Nanobody substitutions against a DUF1934 protein

The target is a DUF1934 domain-containing protein from Ligilactobacillus faecis, possibly just one domain of it. The site consists mostly of strand residues, along with some loop residues, and the binder is a 114-residue nanobody. Nothing here is measured: the structures are predictions, and every statement about binding is inferred from them.

Target sequence: MVVKAQEVTITLKTIQTQANDVEEYDLETKGELFQKGETLYLRYEEELEGQTVKTTFKIKDEQLLLTRRERALSSSLDLRPGQLTTTRYQTQYGALYLEVNCLKYTFKRVDEKTGQLKATYELSNGQEILGKYKLRLQFKA

Starting nanobody: DVQLQESGGGLVQAGGSLRLSCAASGSISSLLIVGWWRQAPGKEREFVARISVNGDISLADSVKGRFTISIDSAENTLALQMNRLKPEDTAVYYCFAFRWKIYWGQGTQVTVSS

This is the structural model for those sequences.
């Protein structure tokens, strides 16, 4: 059963560490929150490098699936704490795959319309770590 | 946005070698694909080499066995080692990168004389 979508305010902060460089991405925007079965969905649009990207968080207790979709590029990040997974980038030059090591994932709801999730993960090409990420997302009606 | 800056172009005799470098304003490892294209006078820009973030390398048939593409993560640079250069390799060489869009450098001239 699909519950009616609810408009929420989304606050996202991502800290990316690569070698000695630290970058921060901050976003505040409106999005849609809805639940299908035991899975919570959060959808919004964001501007990345001048491109409008459709972003979806598929939220479960022990898994976060983050997809980003734009005409020329889409990505799928599967975060499962304590497990190695593969992220997929679909590009006009073919599919690219990276390994993901999710070090931490927590999701906390205050109520049906308010919650916070945090994730810490690393991306690698199988030989070296390409970057470390800390992600915090809050939503509230 | 990513800014790309080439260096290392110049004049070289046929049979010689030249190494091009490309510096990026951000971490190269945050880019999905980086590489090189070239444009000879009166011709369309053509692909030379690329390396993807997962390490896959692709080279144009015309440069296989002569050119090597690499990333120096410590120096945050993309390199193109060009060996056994031929007059037909004469072109402006452009560094490119791809993430959510394509980024181009300003180009560097390579001239191979007989």
């Amino acid at each position: 059963m699909v519950v009616k979508a609810q408009e929420v305010t989304i606050t996202l902060k991502t800290i990316q560490t690569q070698a000695n460089d630290v970058e921060e991405y901050d976003l505040e925007t409106k999005g849609e929150l809805f639940q299908k079965g035991e899975t919570l969905y959060l959808r919004y649009e964001e501007e990345l490098e001048g491109q409008t990207v459709k972003t979806t968080f598929k939220i479960k207790d022990e898994q976060l699936l983050l997809t980003r979709r734009e005409r020329a590029l889409s990505s799928s990040l599967d975060l499962r704490p304590g497990q190695l997974t593969t992220t997929r980038y679909q590009t006009q030059y073919g599919a690219l795959y990276l390994e993901v090591n999710c070090l931490k994932y927590t999701f906390k709801r205050v109520d049906e319309k308010t919650g916070q999730l945090k994730a810490t993960y690393e991306l690698s090409n199988g030989q070296e770590i390409l970057g470390k990420y800390k992600l915090r997302l809050q939503f509230k009606a | 946005d990513v800014q790309l800056q080439e260096s290392g172009g110049g004049l070289v005799q046929a049979g010689g070698s030249l190494r091009l470098s490309c510096a990026a304003s951000g971490s190269i490892s945050s880019l999905l694909i980086v590489g090189w294209w070239r444009q000879a006078p009166g011709k369309e820009r053509e692909f030379v080499a690329r390396i993807s973030v997962n390490g896959d390398i692709s080279l144009a048939d015309s440069v296989k066995g002569r050119f090597t593409i690499s990333i120096d993560s410590a120096e945050n640079t993309l390199a193109l080692q060009m060996n056994r250069l031929k007059p037909e390799d004469t072109a402006v060489y452009y560094c490119f990168a791809f993430r959510w869009k394509i980024y181009w450098g300003q180009g560097t001239q390579v001239t191979v004389s007989s």

Numbering is sequential along each chain, not by an antibody scheme. Every substitution is in the nanobody, and each variant is built on and compared with the incumbent, the best design so far. The first incumbent is the starting nanobody, which the model cannot place on the target with confidence.

With p.Ile33Met in CDR1, predicted binding is about the same. A branched hydrophobic side chain becomes a flexible one, but neither version docks convincingly, and the incumbent stays.

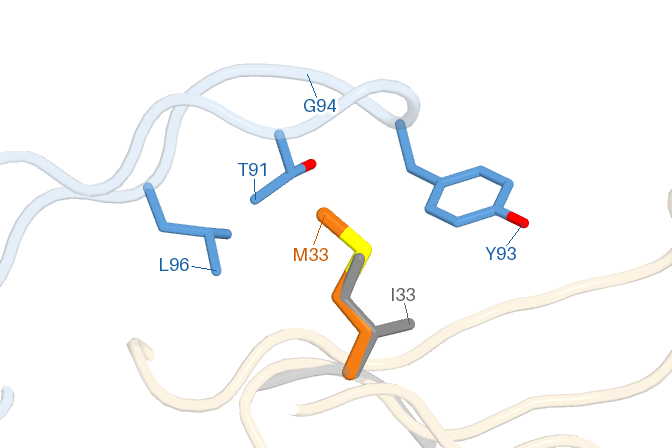
p.Ile33Met near target Thr91, Tyr93 and Leu96, with the old side chain gray, the new one orange and target residues blue. Throughout, dashed lines are the polar contacts of just the one model drawn; the text follows the consensus of the predictions, so the two can differ.

In CDR3, p.Arg99Ile is expected to hurt. It trades a positive charge for a hydrophobic group, though without a reliable pose no lost contact can be blamed.

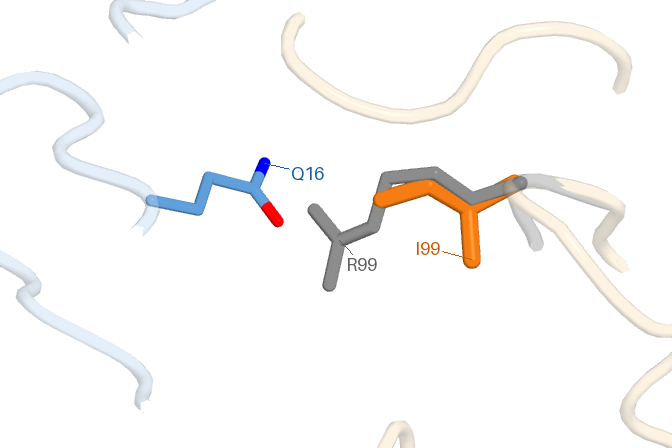
p.Arg99Ile near target Gln16, with the old binder laid onto the new pose.

The CDR3 variant p.Phe98Gly scores below the incumbent. Removing the ring takes away packing surface and may loosen the loop, but the placement is too uncertain to tell.

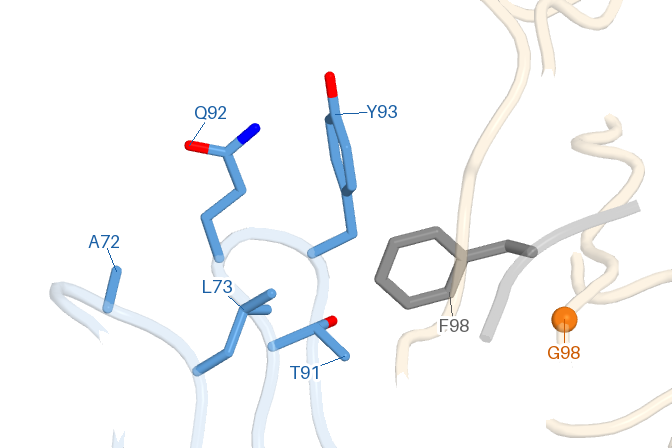
p.Phe98Gly near target Leu73, Thr91 and Tyr93.

For p.Ser52Asn in CDR2, the prediction is essentially unchanged. The longer polar side chain leaves the docking unresolved and is not kept.

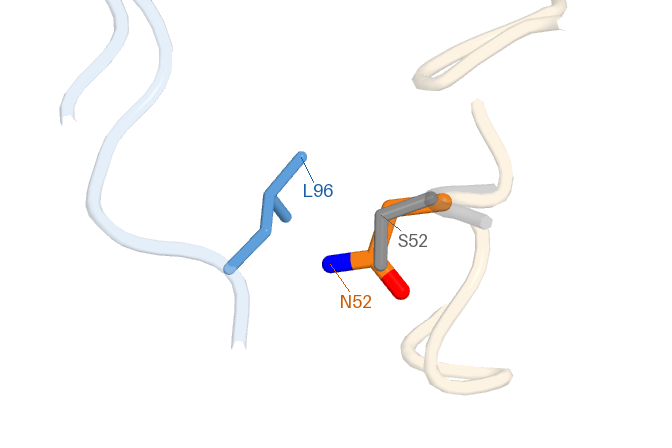
p.Ser52Asn near target Leu96.

With p.Leu32Thr in CDR1, predicted binding is weaker. Threonine is smaller and more polar than leucine, but there are no trustworthy contacts to explain the drop.

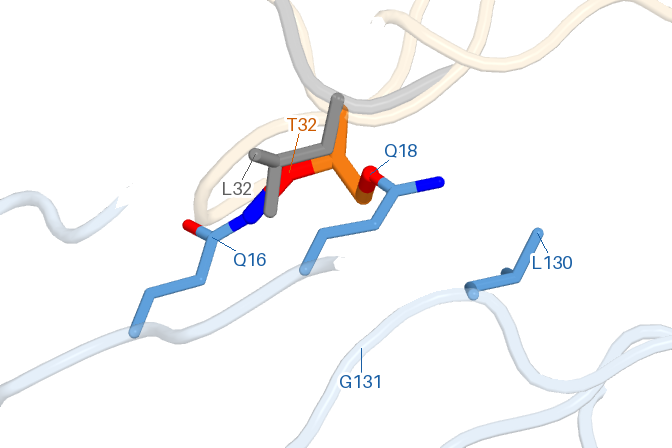
p.Leu32Thr near target Gln16, Gln18 and Leu130, with the old binder laid onto the new pose.

In CDR3, p.Trp100Tyr is less likely to bind, by the model. A smaller aromatic evidently does not stand in for tryptophan, though the pose remains too doubtful to show why.

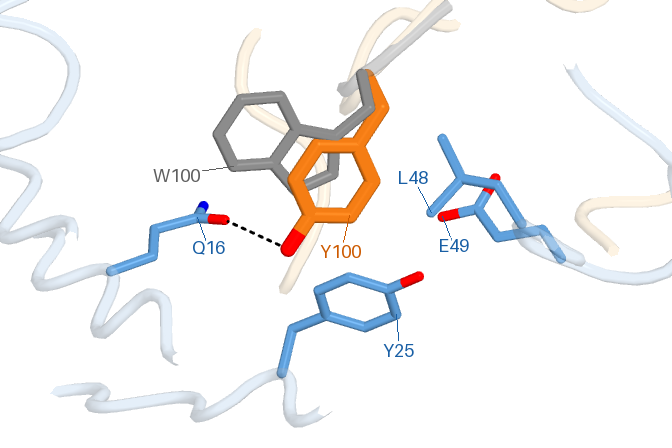
p.Trp100Tyr near target Tyr25, Leu48 and Glu49, with the old binder laid onto the new pose.

The CDR3 substitution p.Tyr103Glu is expected to hurt. It replaces a ring with an acid, and again no dependable interface accounts for the result. The starting nanobody remains the incumbent.

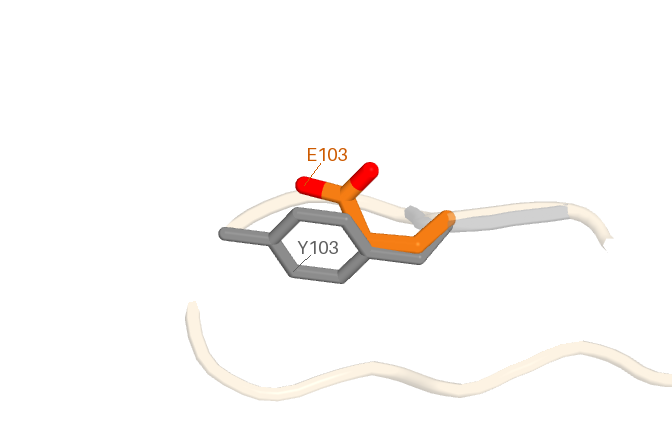
p.Tyr103Glu, with the old binder laid onto the new pose and no target residue close enough to draw.

With p.Ile102Asp, also in CDR3, predicted binding is far stronger. A confident pose appears, in which Asp102 hydrogen-bonds to target Tyr93. A carboxylate is a good acceptor for a tyrosine hydroxyl, something isoleucine cannot offer, so this bond plausibly fixes the nanobody's position against that target loop. This variant becomes the incumbent.

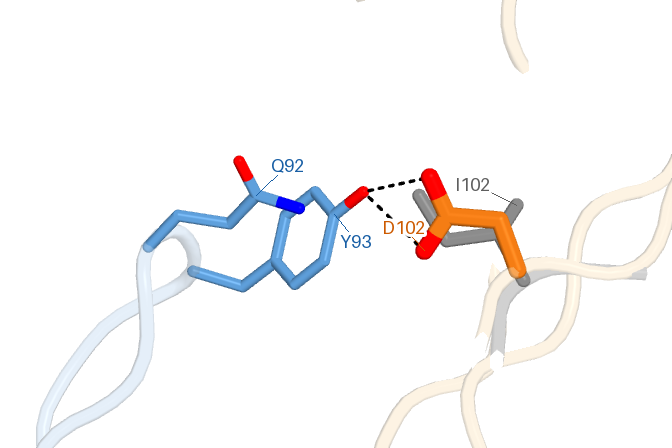
p.Ile102Asp near target Gln92 and Tyr93, with the old binder laid onto the new pose.

Tried on this background, p.Ser52Asn in CDR2 scores above the incumbent. Serine only grazes target Leu96, whereas the longer asparagine rests against it. Elsewhere, binder Arg99 gains a hydrogen bond to target Gln18. The same substitution made no real difference earlier, which suggests that the extra reach pays only once the nanobody is seated. Asn52 is carried forward.

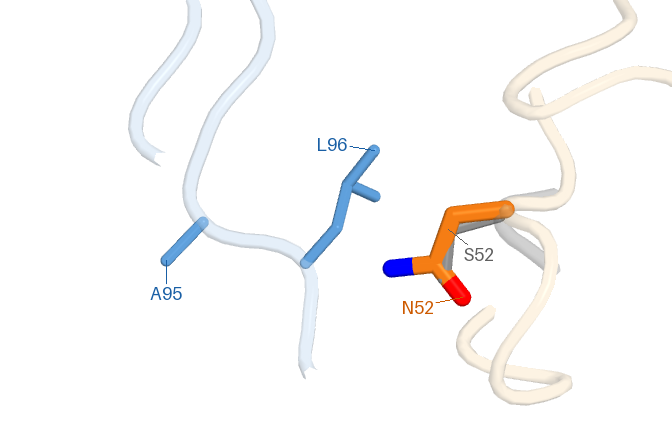
p.Ser52Asn near target Ala95 and Leu96.

In CDR1, p.Leu32Gly is much less likely to bind, by the model. Leucine lies against target Tyr89 and Leu96, and with glycine there the pose is no longer reliable. Leaving that hydrophobic patch uncovered is the likely cost, so the incumbent stays.

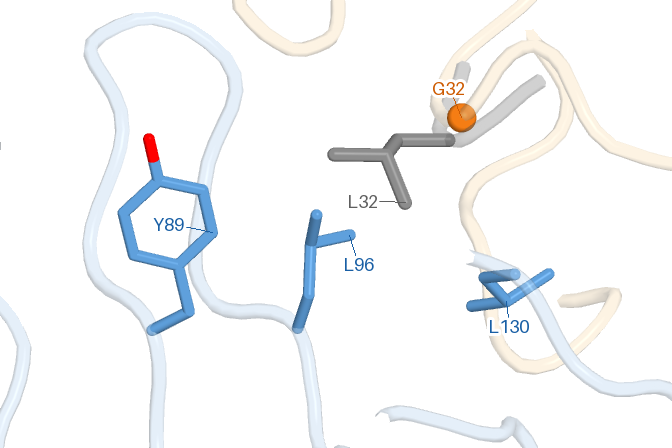
p.Leu32Gly near target Tyr89, Leu96 and Leu130, with the variant laid onto the earlier pose.

At the same position, p.Leu32Phe is expected to help. The ring keeps leucine's contacts with target Tyr89 and Leu96 and extends to target Leu98 and Leu130, apparently filling the patch more completely. Other contacts adjust too. Binder Asp1 gains a backbone hydrogen bond to target Glu23, binder Ser30 settles against target Gln18 and Leu130, and binder Arg99 loses its hydrogen bond and packing with Gln18. The new incumbent carries Phe32, Asn52 and Asp102.

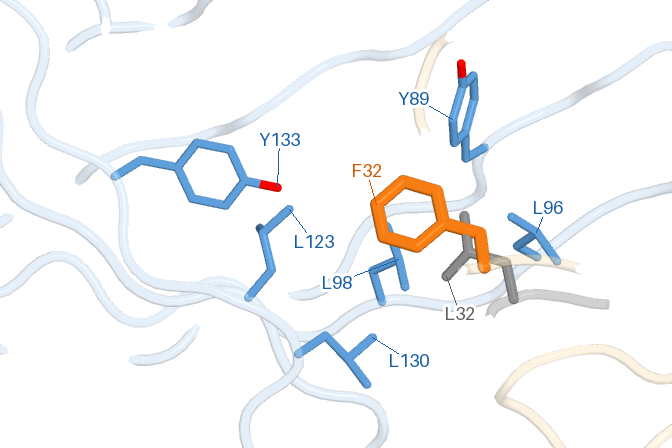
p.Leu32Phe among target Tyr89, Leu96, Leu98 and Leu130.

With p.Phe32Lys, predicted binding is far weaker. Phenylalanine's packing against the target tyrosine and leucines gives way to an uncertain placement. Lysine is long, but it would put a charge among largely nonpolar neighbours. Together with the threonine and glycine results, this suggests that position 32 needs both bulk and hydrophobicity. Phe32 stays.

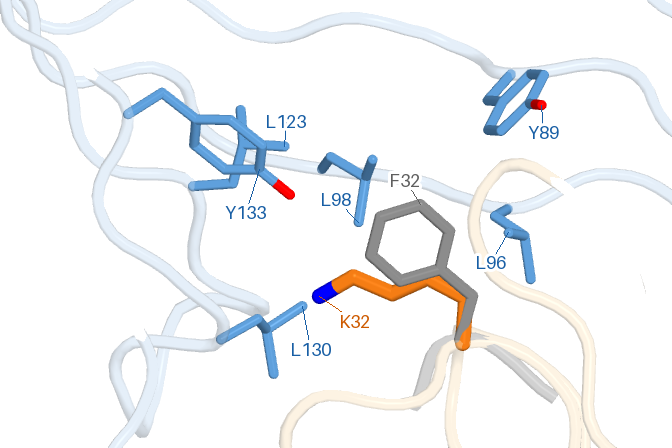
p.Phe32Lys among target Tyr89, Leu96, Leu98 and Leu130, with the variant laid onto the earlier pose.

The CDR3 variant p.Arg99Asn scores about level with the incumbent. Arginine forms salt bridges with target Asp21 and Glu23, while asparagine just brushes target Gln16 and Gln18. Those bridges seem to add little, perhaps because surface charges are nearly as well satisfied by water. Since isoleucine fared worse on the starting background, polarity may matter more here than charge, though the backgrounds differ. Arg99 stays.

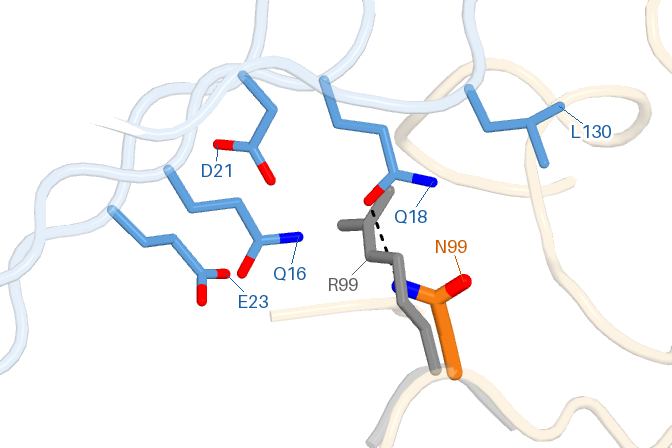
p.Arg99Asn near target Gln16, Gln18, Asp21 and Glu23.

For p.Val53Thr in CDR2, predicted binding hardly changes. Valine makes a backbone hydrogen bond to target Asn125 and sits against target Leu130. The similarly shaped threonine keeps both and adds side-chain hydrogen bonding and packing with Asn125. The new bond may only repay the cost of taking a hydroxyl out of water, and Val53 is retained.

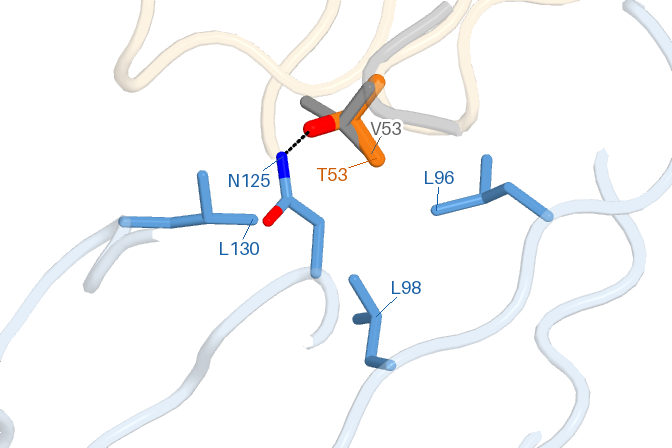
p.Val53Thr near target Asn125 and Leu130.

At that position, p.Val53His scores far below the incumbent. Where valine meets target Asn125 and Leu130, histidine leaves no convincing pose. As threonine is tolerated, the ring's size and shape are a likelier problem than polarity alone. The substitution is dropped.

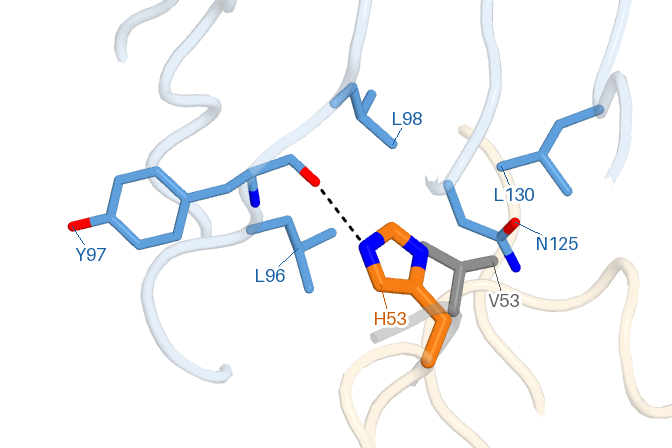
p.Val53His near target Leu98, Asn125 and Leu130.

In CDR2, p.Arg50Phe is expected to hurt badly. Arginine both lies against target Tyr93 and hydrogen-bonds to its backbone, whereas phenylalanine keeps only the packing. The missing donor is the probable cause, and an aromatic ring does not compensate for it. Arg50 stays.

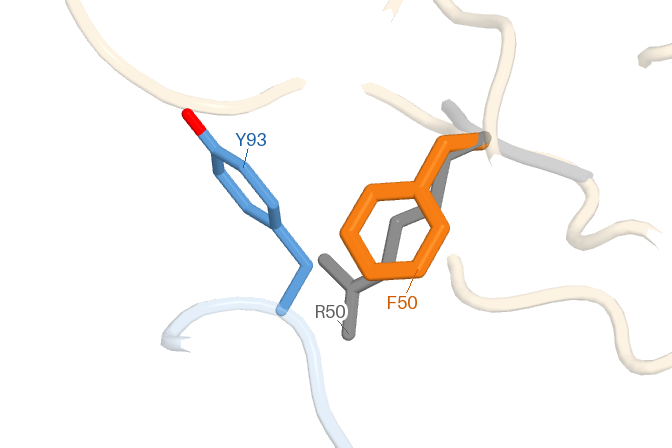
p.Arg50Phe beside target Tyr93.

With p.Asn54Val in CDR2, predicted binding is much weaker. Asparagine hydrogen-bonds to the backbone of target Tyr97 and packs against that residue. Valine's side chain cannot make the bond and only skims target Tyr97, Leu98 and Asn125. The pose shifts, so binder Trp100 meets target Leu48 and binder Tyr103 hydrogen-bonds to target Glu49. Meanwhile binder Asp1 loses its bond to target Glu23, and binder Ser30 leaves target Gln18 and Leu130. Asn54 appears to hold the nanobody in register along the target strand, and it is retained.

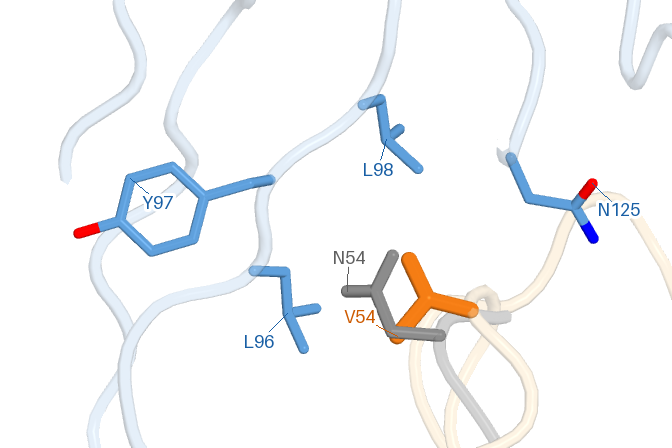
p.Asn54Val near target Tyr97, Leu98 and Asn125.

The best design overall is p.Leu32Phe/p.Ser52Asn/p.Ile102Asp. Its interface is modelled with confidence, and its predicted binding is far stronger than that of the starting nanobody.

Final nanobody: DVQLQESGGGLVQAGGSLRLSCAASGSISSLFIVGWWRQAPGKEREFVARINVNGDISLADSVKGRFTISIDSAENTLALQMNRLKPEDTAVYYCFAFRWKDYWGQGTQVTVSS

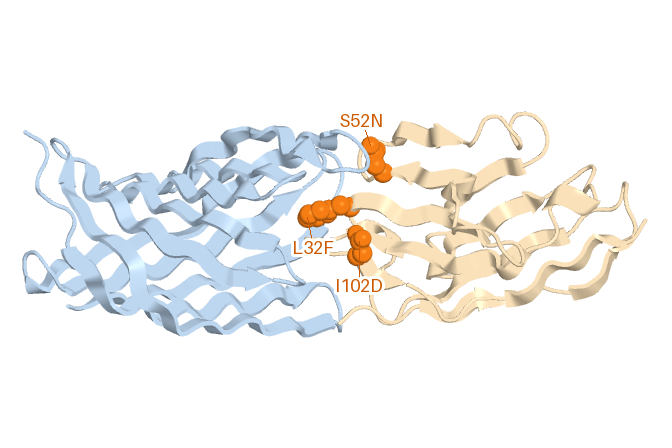
The final complex, with the target pale blue, the binder pale orange and the side chains that differ from the start as orange spheres.

The predictions favor a binder that surrounds target Tyr93 with both packing and hydrogen bonds. Binder Ile33, Trp37, Phe96 and Phe98 lie against it, Asp102 provides an acceptor, and Arg50 donates to its backbone. Next to this, the patch of target Tyr89, Leu96, Leu98 and Leu130 wants a large hydrophobic residue at binder position 32, with phenylalanine the best of those tried. Binder Phe98 also covers target Leu73, Tyr89 and Thr91, while Trp100 packs against target Tyr89 and Leu123 and hydrogen-bonds to target Tyr133, so both rings look worth keeping.

In CDR2, the model prefers asparagine at 52 to reach target Leu96, a compact valine or threonine at 53, and asparagine at 54 to bond with the backbone of target Tyr97. The salt bridges from position 99 look optional. What the predictions disfavor most is emptying or charging position 32, putting a bulky ring at 53, and replacing the hydrogen-bonding side chains at 50 and 54 with purely hydrophobic ones.